# Mutating an antibody Fv against a Lachnospiraceae DUF4325 protein

The starting design is an antibody Fv docked against a DUF4325 domain-containing protein from Lachnospiraceae.

Target sequence: MVNIEIRIDVPDNVSIVAGPGPGRDAYKRNKHVIDIDCMNIISFPAHVNRIIGSFFTGFFEELRKNMTPGEIKEHFAFEESMQCYESAMQAFNKYIADNE

Starting design: VH: QVQLQHSGGGLEQPGGSLRISCAASGFTYKYYRNSWVRQAPGKGLQWVSTISEESGNPHYADSVRGRFTVSRDTSKNMVYLQMNSLRVEDTALYYCVKIHPGFQFWGQGTLVTVSS VL: DIQMTQSPATLSVSPGETVTLSCRASQSVGYHLAWYRHKAGQAPMILVSGANNLASGAPARFSGSGYGTEFTLTITSLQSEDFAVYYCLQKDNFTRTFGQGTKVEVK

Predicted complex (target, then binder):
């Protein structure tokens, strides 16, 4: 209830979310909601099965200009009930580790 | 328990310089931002500057950019505001604020008076 | 810097009333809007962040709404501690701007 919800739009025919381009586009669509003073809870639609780390490269590209990987990890989490939760967590944790 | 202790306020002349500081105790978070917010007598709140503790990345309000410098010393858990080229309109109570996701902590403020 | 204008400047009301305060931004700030209550002799207290998210520790009688350039704070069943000055704060990008404040005083 105190957290900020970030719902990622994904076309109905896309079940694997990848690439810095789609990541940058998702950030642009959500930057008006993302709040660096709050915990931001990211969710993907039920039809998404897998998240590839390159998505986060694009999604966080703009924020990384003023935030470290550790700050991003502290300010973002994932909706635990979503279908792709484990895939998103694995991709995100790898993204954070690779950019330390 | 988190406590923010201000120091360094006082009286200065226009054109002069002053440094104010804020010390934290009981603050266990690693990734947060530090803000300075001021209130002139009889006026509302005004944001002055913010600095990221981790990156040291600063931002300033237009009214102070070029005159004020925010900095931090992570080893001492201190945040500073160096105020140069002071003007009468800089007279205010200056609050230090620590911002972590979902939480904010405010100090009691320190008074800076700029007058001839 | 983005300009923030609050209305009314002063509001005279009785305890138990429901009031709505307004805040307008000079350009869109998305949902990047917070509300603060500032009682004399105390540090400001955050009430709402992200335009409509009640802050931890803020009383449930406070609620925020709005998007873009128009925002409101509603206080239901006003209590004695609610006679104070209220500020909106835009936090779009990495800069911040407070509104000039709305004073809520006892009638």
């Amino acid at each position: 209830m105190v957290n900020i919800e970030i719902r990622i739009d994904v076309p109905d025919n896309v079940s694997i979310v990848a690439g810095p381009g789609p990541g940058r586009d998702a950030y642009k669509r959500n930057k008006h909601v993302i709040d660096i003073d709050c915990m931001n809870i990211i969710s993907f639609p039920a039809h998404v099965n897998r998240i590839i780390g390159s998505f986060f490269t694009g999604f966080f590209e703009e924020l990384r200009k003023n935030m470290t990987p550790g700050e991003i990890k502290e300010h973002f989490a994932f909706e635990e009930s979503m279908q792709c939760y484990e895939s998103a967590m694995q991709a995100f944790n790898k993204y954070i580790a690779d950019n330390e | 328990q988190v406590q923010l202790q201000h120091s360094g306020g006082g009286l200065e002349q226009p054109g002069g310089s002053l440094r104010i500081s804020c010390a934290a105790s009981g603050f266990t978070y690693k990734y947060y931002r530090n803000s300075w917010v001021r209130q002139a007598p009889g006026k509302g709140l005004q944001w002055v500057s913010t600095i990221s503790e981790e990156s040291g990345n600063p931002h300033y309000a237009d009214s102070v950019r070029g005159r004020f410098t925010v900095s931090r010393d992570t080893s001492k858990n201190m945040v500073y505001l160096q105020m140069n080229s002071l003007r009468v309109e800089d007279t205010a109570l200056y609050y230090c604020v620590k911002i972590h996701p979902g939480f904010q902590f405010w100090g009691q403020g320190t008074l800076v008076t700029v007058s001839s | 810097d983005i300009q923030m204008t609050q209305s009314p400047a002063t509001l005279s009301v009785s305890p138990g009333e429901t009031v709505t305060l307004s805040c307008r931004a000079s350009q869109s700030v998305g949902y990047h809007l917070a509300w603060y209550r500032h009682k004399a002799g105390q540090a400001p207290m955050i009430l709402v962040s992200g335009a409509n998210n009640l802050a931890s520790g803020a009383p449930a009688r406070f609620s925020g709404s709005g998007y873009g350039t128009e925002f409101t704070l509603t206080i239901t069943s006003l209590q004695s501690e609610d006679f104070a000055v209220y500020y909106c704060l835009q936090k779009d990008n990495f800069t911040r701007t407070f509104g000039q404040g709305t004073k809520v005083e006892v009638k």

Numbering is sequential along each chain. All structures and binding changes here are computed predictions, and none has been confirmed by measurement.

The Fv straddles a target loop carrying I34, D35, I36 and D37. Heavy-chain R33 and light-chain K91 and R96 form salt bridges with its aspartates. On one side, light-chain CDR-L1 meets the target helix at K31 to V33. On the other, the heavy-chain loops lie along the target's N66 to H75 stretch.

## 1. Heavy-chain H100D + light-chain G30D

Heavy-chain H100, in CDR-H3, hydrogen bonds to target E74, while light-chain G30, in CDR-L1, only grazes target H32. With H100D + G30D, the binder is expected to bind less tightly, so the starting design remains the working design.

The mutant has no reliable pose. An aspartate facing target E74 could be repelled, but the two mutations cannot be judged separately.

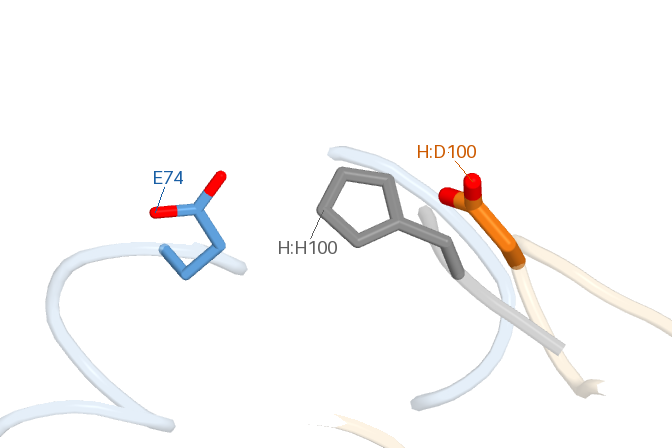
Heavy-chain H100D is laid onto the starting pose near target E74, with the old side chain in gray, the new one in orange and the target in blue. In every panel, a dashed line is a polar contact in that particular model; the text follows the consensus of the predictions, so the two can differ.

## 2. Heavy-chain Y31G + light-chain S49K

Heavy-chain Y31, in CDR-H1, rests against target G70, E71 and E74. Light-chain S49, a framework residue, hydrogen bonds to target D35. Once this pair is considered, binding is expected to fall far below that of the working design.

Again the placement is uncertain. Glycine gives up the ring's surface and lysine needs more room than serine, so either could be responsible.

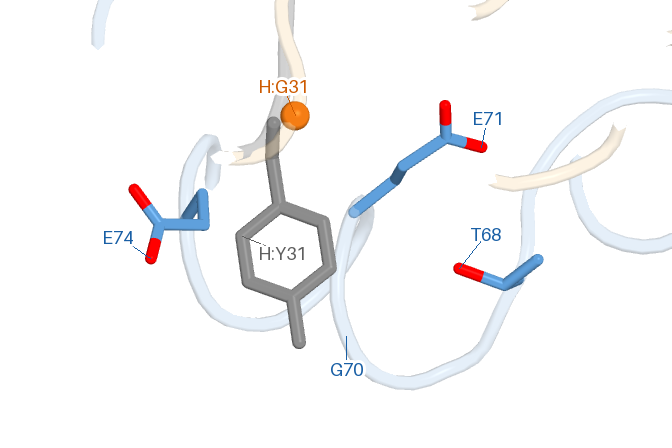
Heavy-chain Y31G is shown with target T68, G70, E71 and E74.

## 3. Heavy-chain Y31R

This mutation replaces the same tyrosine, lying against target G70, E71 and E74, with arginine. With Y31R, the binder appears in the model to bind more tightly, and this becomes the working design.

Arginine keeps that packing and adds a salt bridge and a backbone hydrogen bond with target E74. A long, positive side chain probably suits this acidic helix face. Nearby, heavy-chain E54 trades packing against target E71 for a hydrogen bond to target T68.

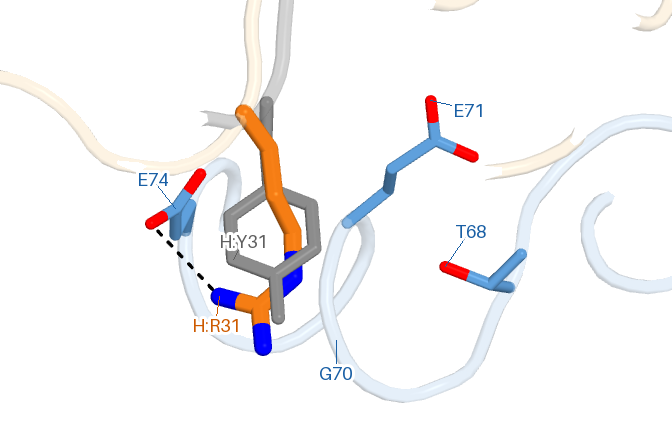
Heavy-chain Y31R is shown with target T68, G70, E71 and E74.

## 4. Light-chain F94L

Light-chain F94, in CDR-L3, touches target I36, N66 and M67. For F94L, the prediction is binding much like the working design's, so phenylalanine stays.

Leucine reaches only target N66, while heavy-chain E54 regains target E71 and heavy-chain G102 makes a backbone hydrogen bond with target V2. These gains may offset the loss, or the ring may contribute little.

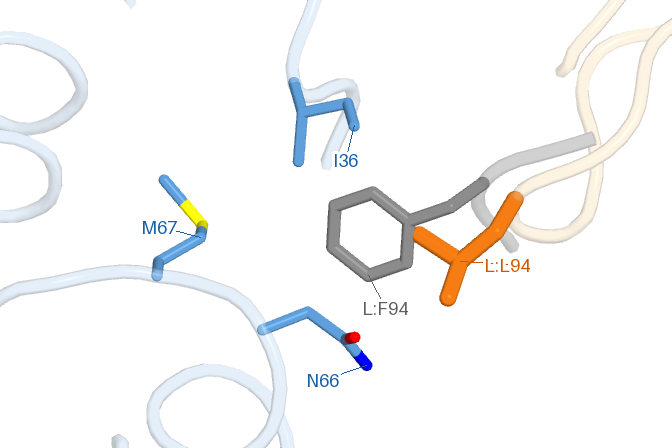
Light-chain F94L is shown with target I36, N66 and M67.

## 5. Heavy-chain R31G + light-chain L54V

Heavy-chain R31 lies along the target helix and pairs with target E74. Light-chain L54, in CDR-L2, just brushes target V2. With R31G + L54V, the binder is expected to bind less tightly, and the pair is dropped.

Glycine scarcely reaches the helix, valine makes no lasting contact, and heavy-chain H100 stops packing against target E74. Losing arginine is the likelier cause, although this mutant does not isolate it.

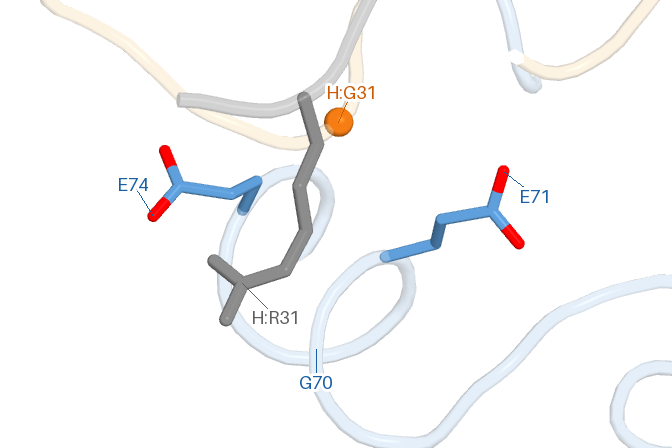
Heavy-chain R31G is shown with target G70, E71 and E74.

## 6. Heavy-chain E54D + light-chain K91H

Heavy-chain E54, in CDR-H2, touches and hydrogen bonds to target T68. Light-chain K91, in CDR-L3, forms salt bridges with target D35 and D37. Once these mutations are considered, binding is expected to rise sharply, and both enter the working design.

Aspartate keeps the bond to target T68 and also touches target E71, despite their like charges. Histidine replaces the salt bridges with packing and a hydrogen bond at target D35. Light-chain H32 also gains packing against target D35, and light-chain F94 against target L63. A closer fit may outweigh the lost charge pairing, but neither mutation can take the credit alone.

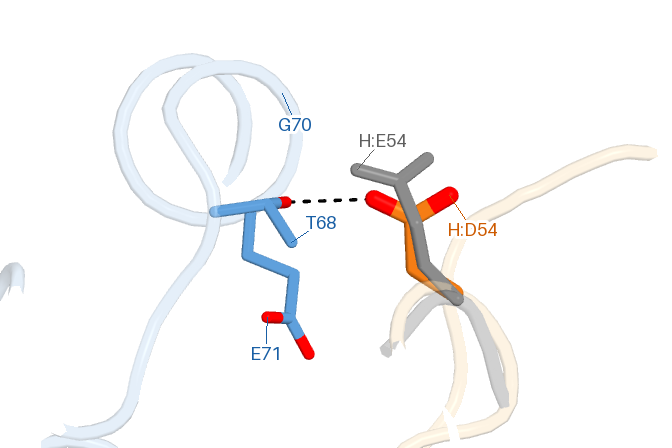
Heavy-chain E54D is shown with target T68, G70 and E71.

## 7. Heavy-chain N57I

Heavy-chain N57, in CDR-H2, hydrogen bonds to target N66. With N57I, the modelled binder appears to hold the target more tightly, so isoleucine is carried forward.

Isoleucine packs against target N66 instead, and heavy-chain R33 loses a hydrogen bond to target H75. An exposed hydrogen bond competes with water, so covering target N66 with a compact nonpolar group may be worth more.

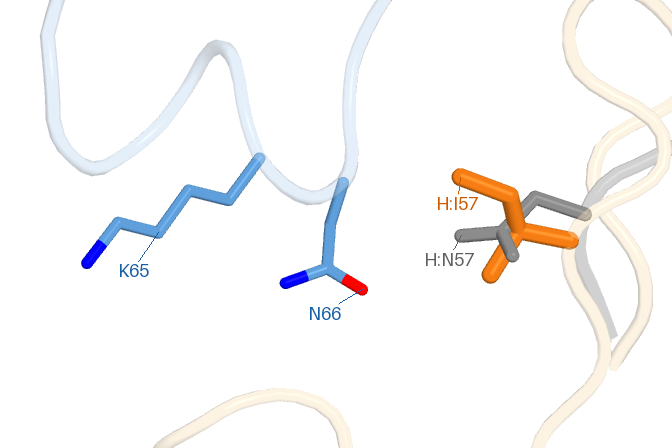
Heavy-chain N57I is shown with target K65 and N66.

## 8. Light-chain Y31W

Light-chain Y31, in CDR-L1, sits against target H32 and V33 and shares a backbone hydrogen bond with target H32. For Y31W, predicted binding is much looser, and tyrosine is retained.

Tryptophan keeps the backbone bond and the contact with target V33 but no longer packs against target H32. The larger ring may fit poorly, though with contacts gained elsewhere, the size of the drop is not fully explained.

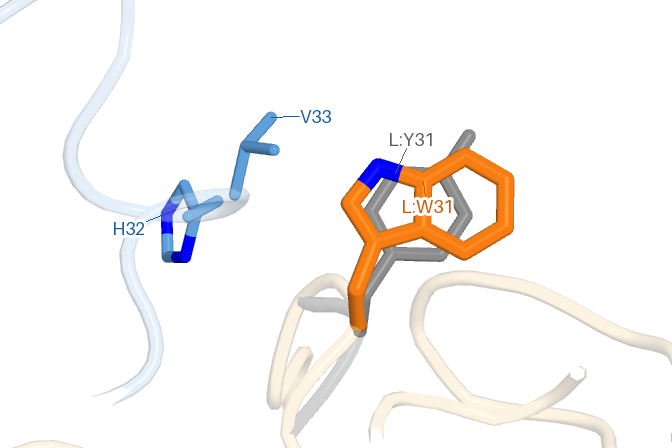
Light-chain Y31W is shown with target H32 and V33.

## 9. Heavy-chain P101L

Heavy-chain P101, in CDR-H3, nestles against target C38, M39 and H75. With P101L, the binder is expected to bind far less tightly, leaving the working design unchanged.

Leucine gains a backbone hydrogen bond with target D37 but loses target C38, and light-chain H91 lets go of target D35 and D37. Proline's compact, rigid ring probably shapes the loop in a way that also supports its neighbors.

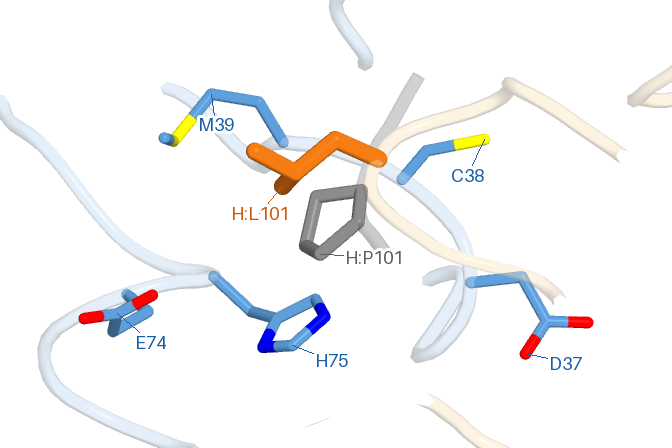
Heavy-chain P101L is shown with target D37, C38, M39, E74 and H75.

## 10. Light-chain G50K

Light-chain G50, in CDR-L2, makes only glancing contact with target D35. Once G50K is considered, binding is expected to decrease steeply, so glycine stays.

Lysine forms a salt bridge with target D35, touches target I4 and hydrogen bonds to the backbone of target V33. However, light-chain Y31 loses its backbone bond to target H32 and its packing against target V33, and heavy-chain P101 loses target M39. The added bulk seems to displace more valuable contacts.

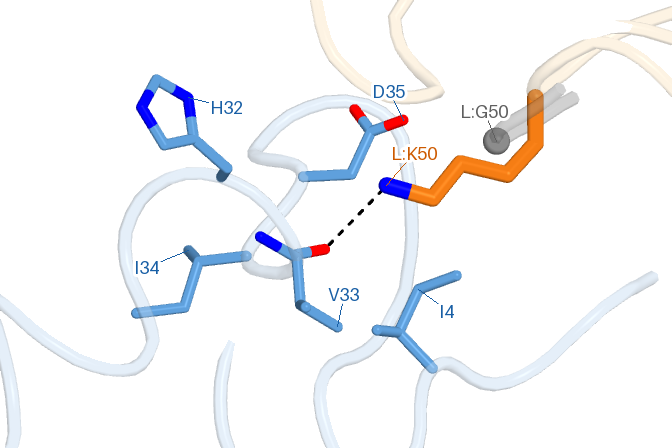
Light-chain G50K is shown with target I4, H32, V33, I34 and D35.

## 11. Light-chain S56V

Light-chain S56, in CDR-L2, skims target M1 and V2. With S56V, the binder appears in the model to bind about as tightly, and the mutation is not kept.

Valine packs against target M1. Chain ends are often mobile, which may explain why this contact earns so little.

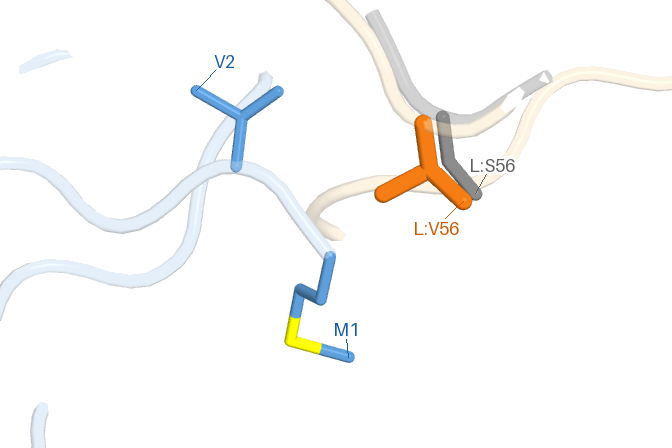
Light-chain S56V is shown with target M1 and V2.

## 12. Heavy-chain I99P

Heavy-chain I99, at the start of CDR-H3, only lightly touches target D37 in the working design. For I99P, the prediction is much looser binding, so isoleucine remains.

No dependable pose emerges. Proline restricts the backbone and removes its amide hydrogen, which could distort the loop carrying heavy-chain H100, P101 and G102.

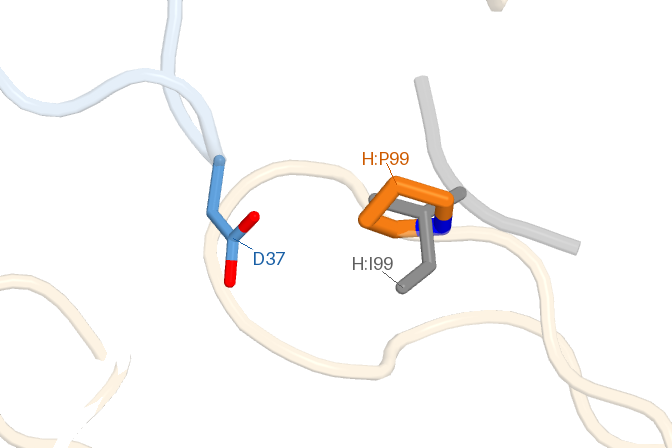
Heavy-chain I99P is laid onto the working design's pose near target D37.

## 13. Heavy-chain P101Y

Here tyrosine replaces the proline that sits against target C38, M39 and H75. With P101Y, the binder is expected to bind far less tightly, and proline is kept.

Tyrosine preserves that packing, reaches target M1 and hydrogen bonds to the backbone of target V2, D37 and E74. Meanwhile, heavy-chain R31 loses packing against target E71, heavy-chain D54 loses packing against target T68, and light-chain H32 loses its bond to target K31. As with leucine, a larger residue without proline's constraint seems to unsettle the wider interface.

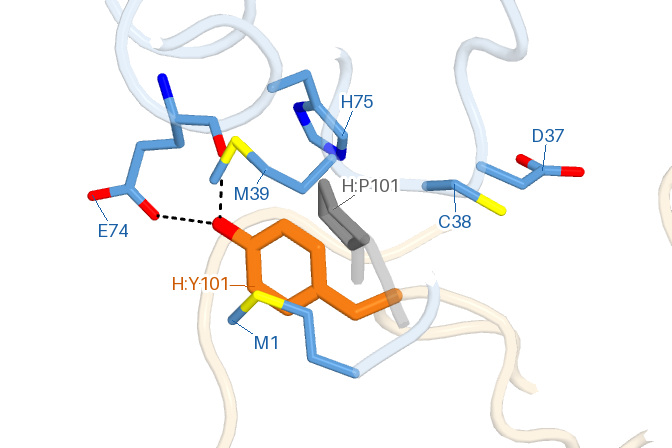
Heavy-chain P101Y is shown with target M1, D37, C38, M39, E74 and H75.

## 14. Heavy-chain I57F

Heavy-chain I57 rests on target N66. Once I57F is considered, binding is expected to decrease relative to the working design, which keeps isoleucine.

Phenylalanine spreads across target K65, N66 and M67, but heavy-chain R31 and D54 stop packing against target E71. Given isoleucine's predicted advantage over asparagine, this site seems to suit a nonpolar group of moderate size.

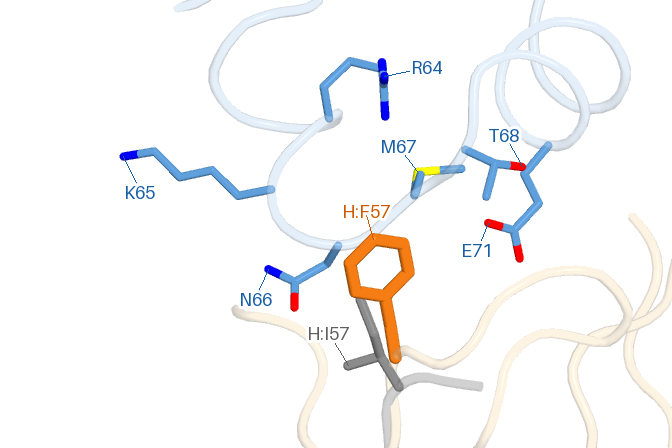
Heavy-chain I57F is shown with target R64, K65, N66, M67, T68 and E71.

## 15. Heavy-chain P101T + light-chain H32Y

Heavy-chain P101 contacts target C38, M39 and H75. Light-chain H32, in CDR-L1, hydrogen bonds to the backbone of target K31 and I34 and touches target H32 and D35. With P101T + H32Y, the modelled binder appears to bind far less tightly, and neither mutation is kept.

The mutant cannot be placed with confidence. The result agrees with the other replacements of this proline, but losing the histidine's hydrogen bonds could also contribute.

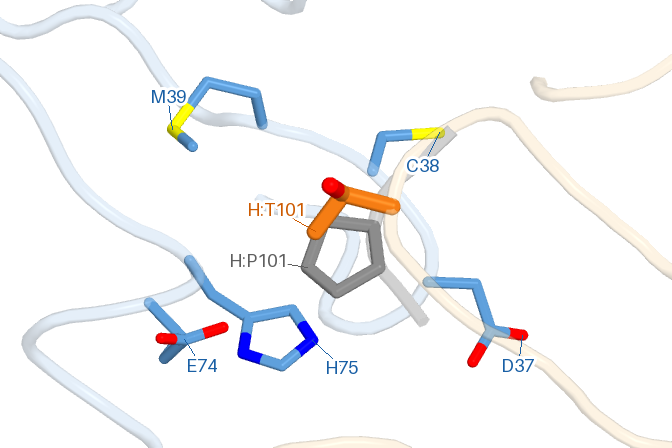
Heavy-chain P101T is shown with target D37, C38, M39, E74 and H75.

## The final design

The best design is mutant 7, carrying heavy-chain Y31R + E54D + N57I and light-chain K91H. It has a confidently modelled interface and is predicted to bind far more tightly than the starting design.

Final design: VH: QVQLQHSGGGLEQPGGSLRISCAASGFTYKRYRNSWVRQAPGKGLQWVSTISEDSGIPHYADSVRGRFTVSRDTSKNMVYLQMNSLRVEDTALYYCVKIHPGFQFWGQGTLVTVSS VL: DIQMTQSPATLSVSPGETVTLSCRASQSVGYHLAWYRHKAGQAPMILVSGANNLASGAPARFSGSGYGTEFTLTITSLQSEDFAVYYCLQHDNFTRTFGQGTKVEVK

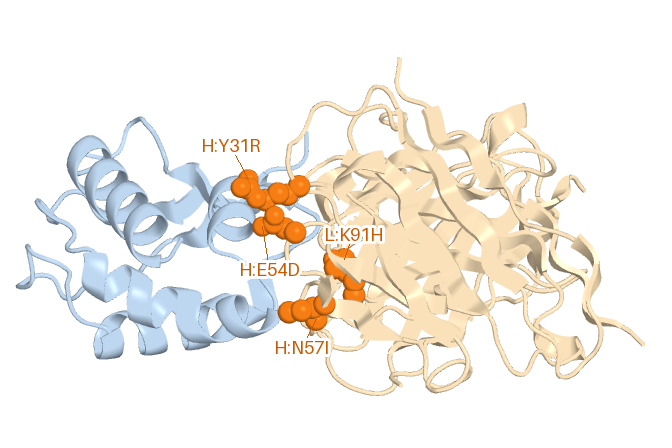
The final complex shows the target in pale blue and the binder in pale orange, with side chains that differ from the start as orange spheres.

## What this target wants from a binder

At the center, the best-predicted design meets target D37 with heavy-chain R33, light-chain R96 and the backbone of heavy-chain G102, while light-chain H91 hydrogen bonds to target D35. Along the target's N66 to H75 stretch, the predictions favor a long positive side chain at heavy-chain 31, facing target E74, and a medium nonpolar one at heavy-chain 57, covering target N66. They also favor heavy-chain D54, beside target T68, together with light-chain H91, though only the pair was tested.

The predictions support keeping proline at heavy-chain 101, against target C38, M39 and H75, and tyrosine at light-chain 31, against target H32 and V33. Heavy-chain H100 and light-chain H32 supply hydrogen bonds that look worth preserving, but each was changed only alongside another mutation. Light-chain 94 and 56 tolerate the aliphatic replacements tried, with no predicted gain.

The changes to avoid, on these predictions, are lysine in place of light-chain G50, larger residues at light-chain 31 or heavy-chain 101, phenylalanine at heavy-chain 57, and proline at heavy-chain 99. Even a new salt bridge or broader packing can come with weaker predicted binding when it disturbs the contacts around it.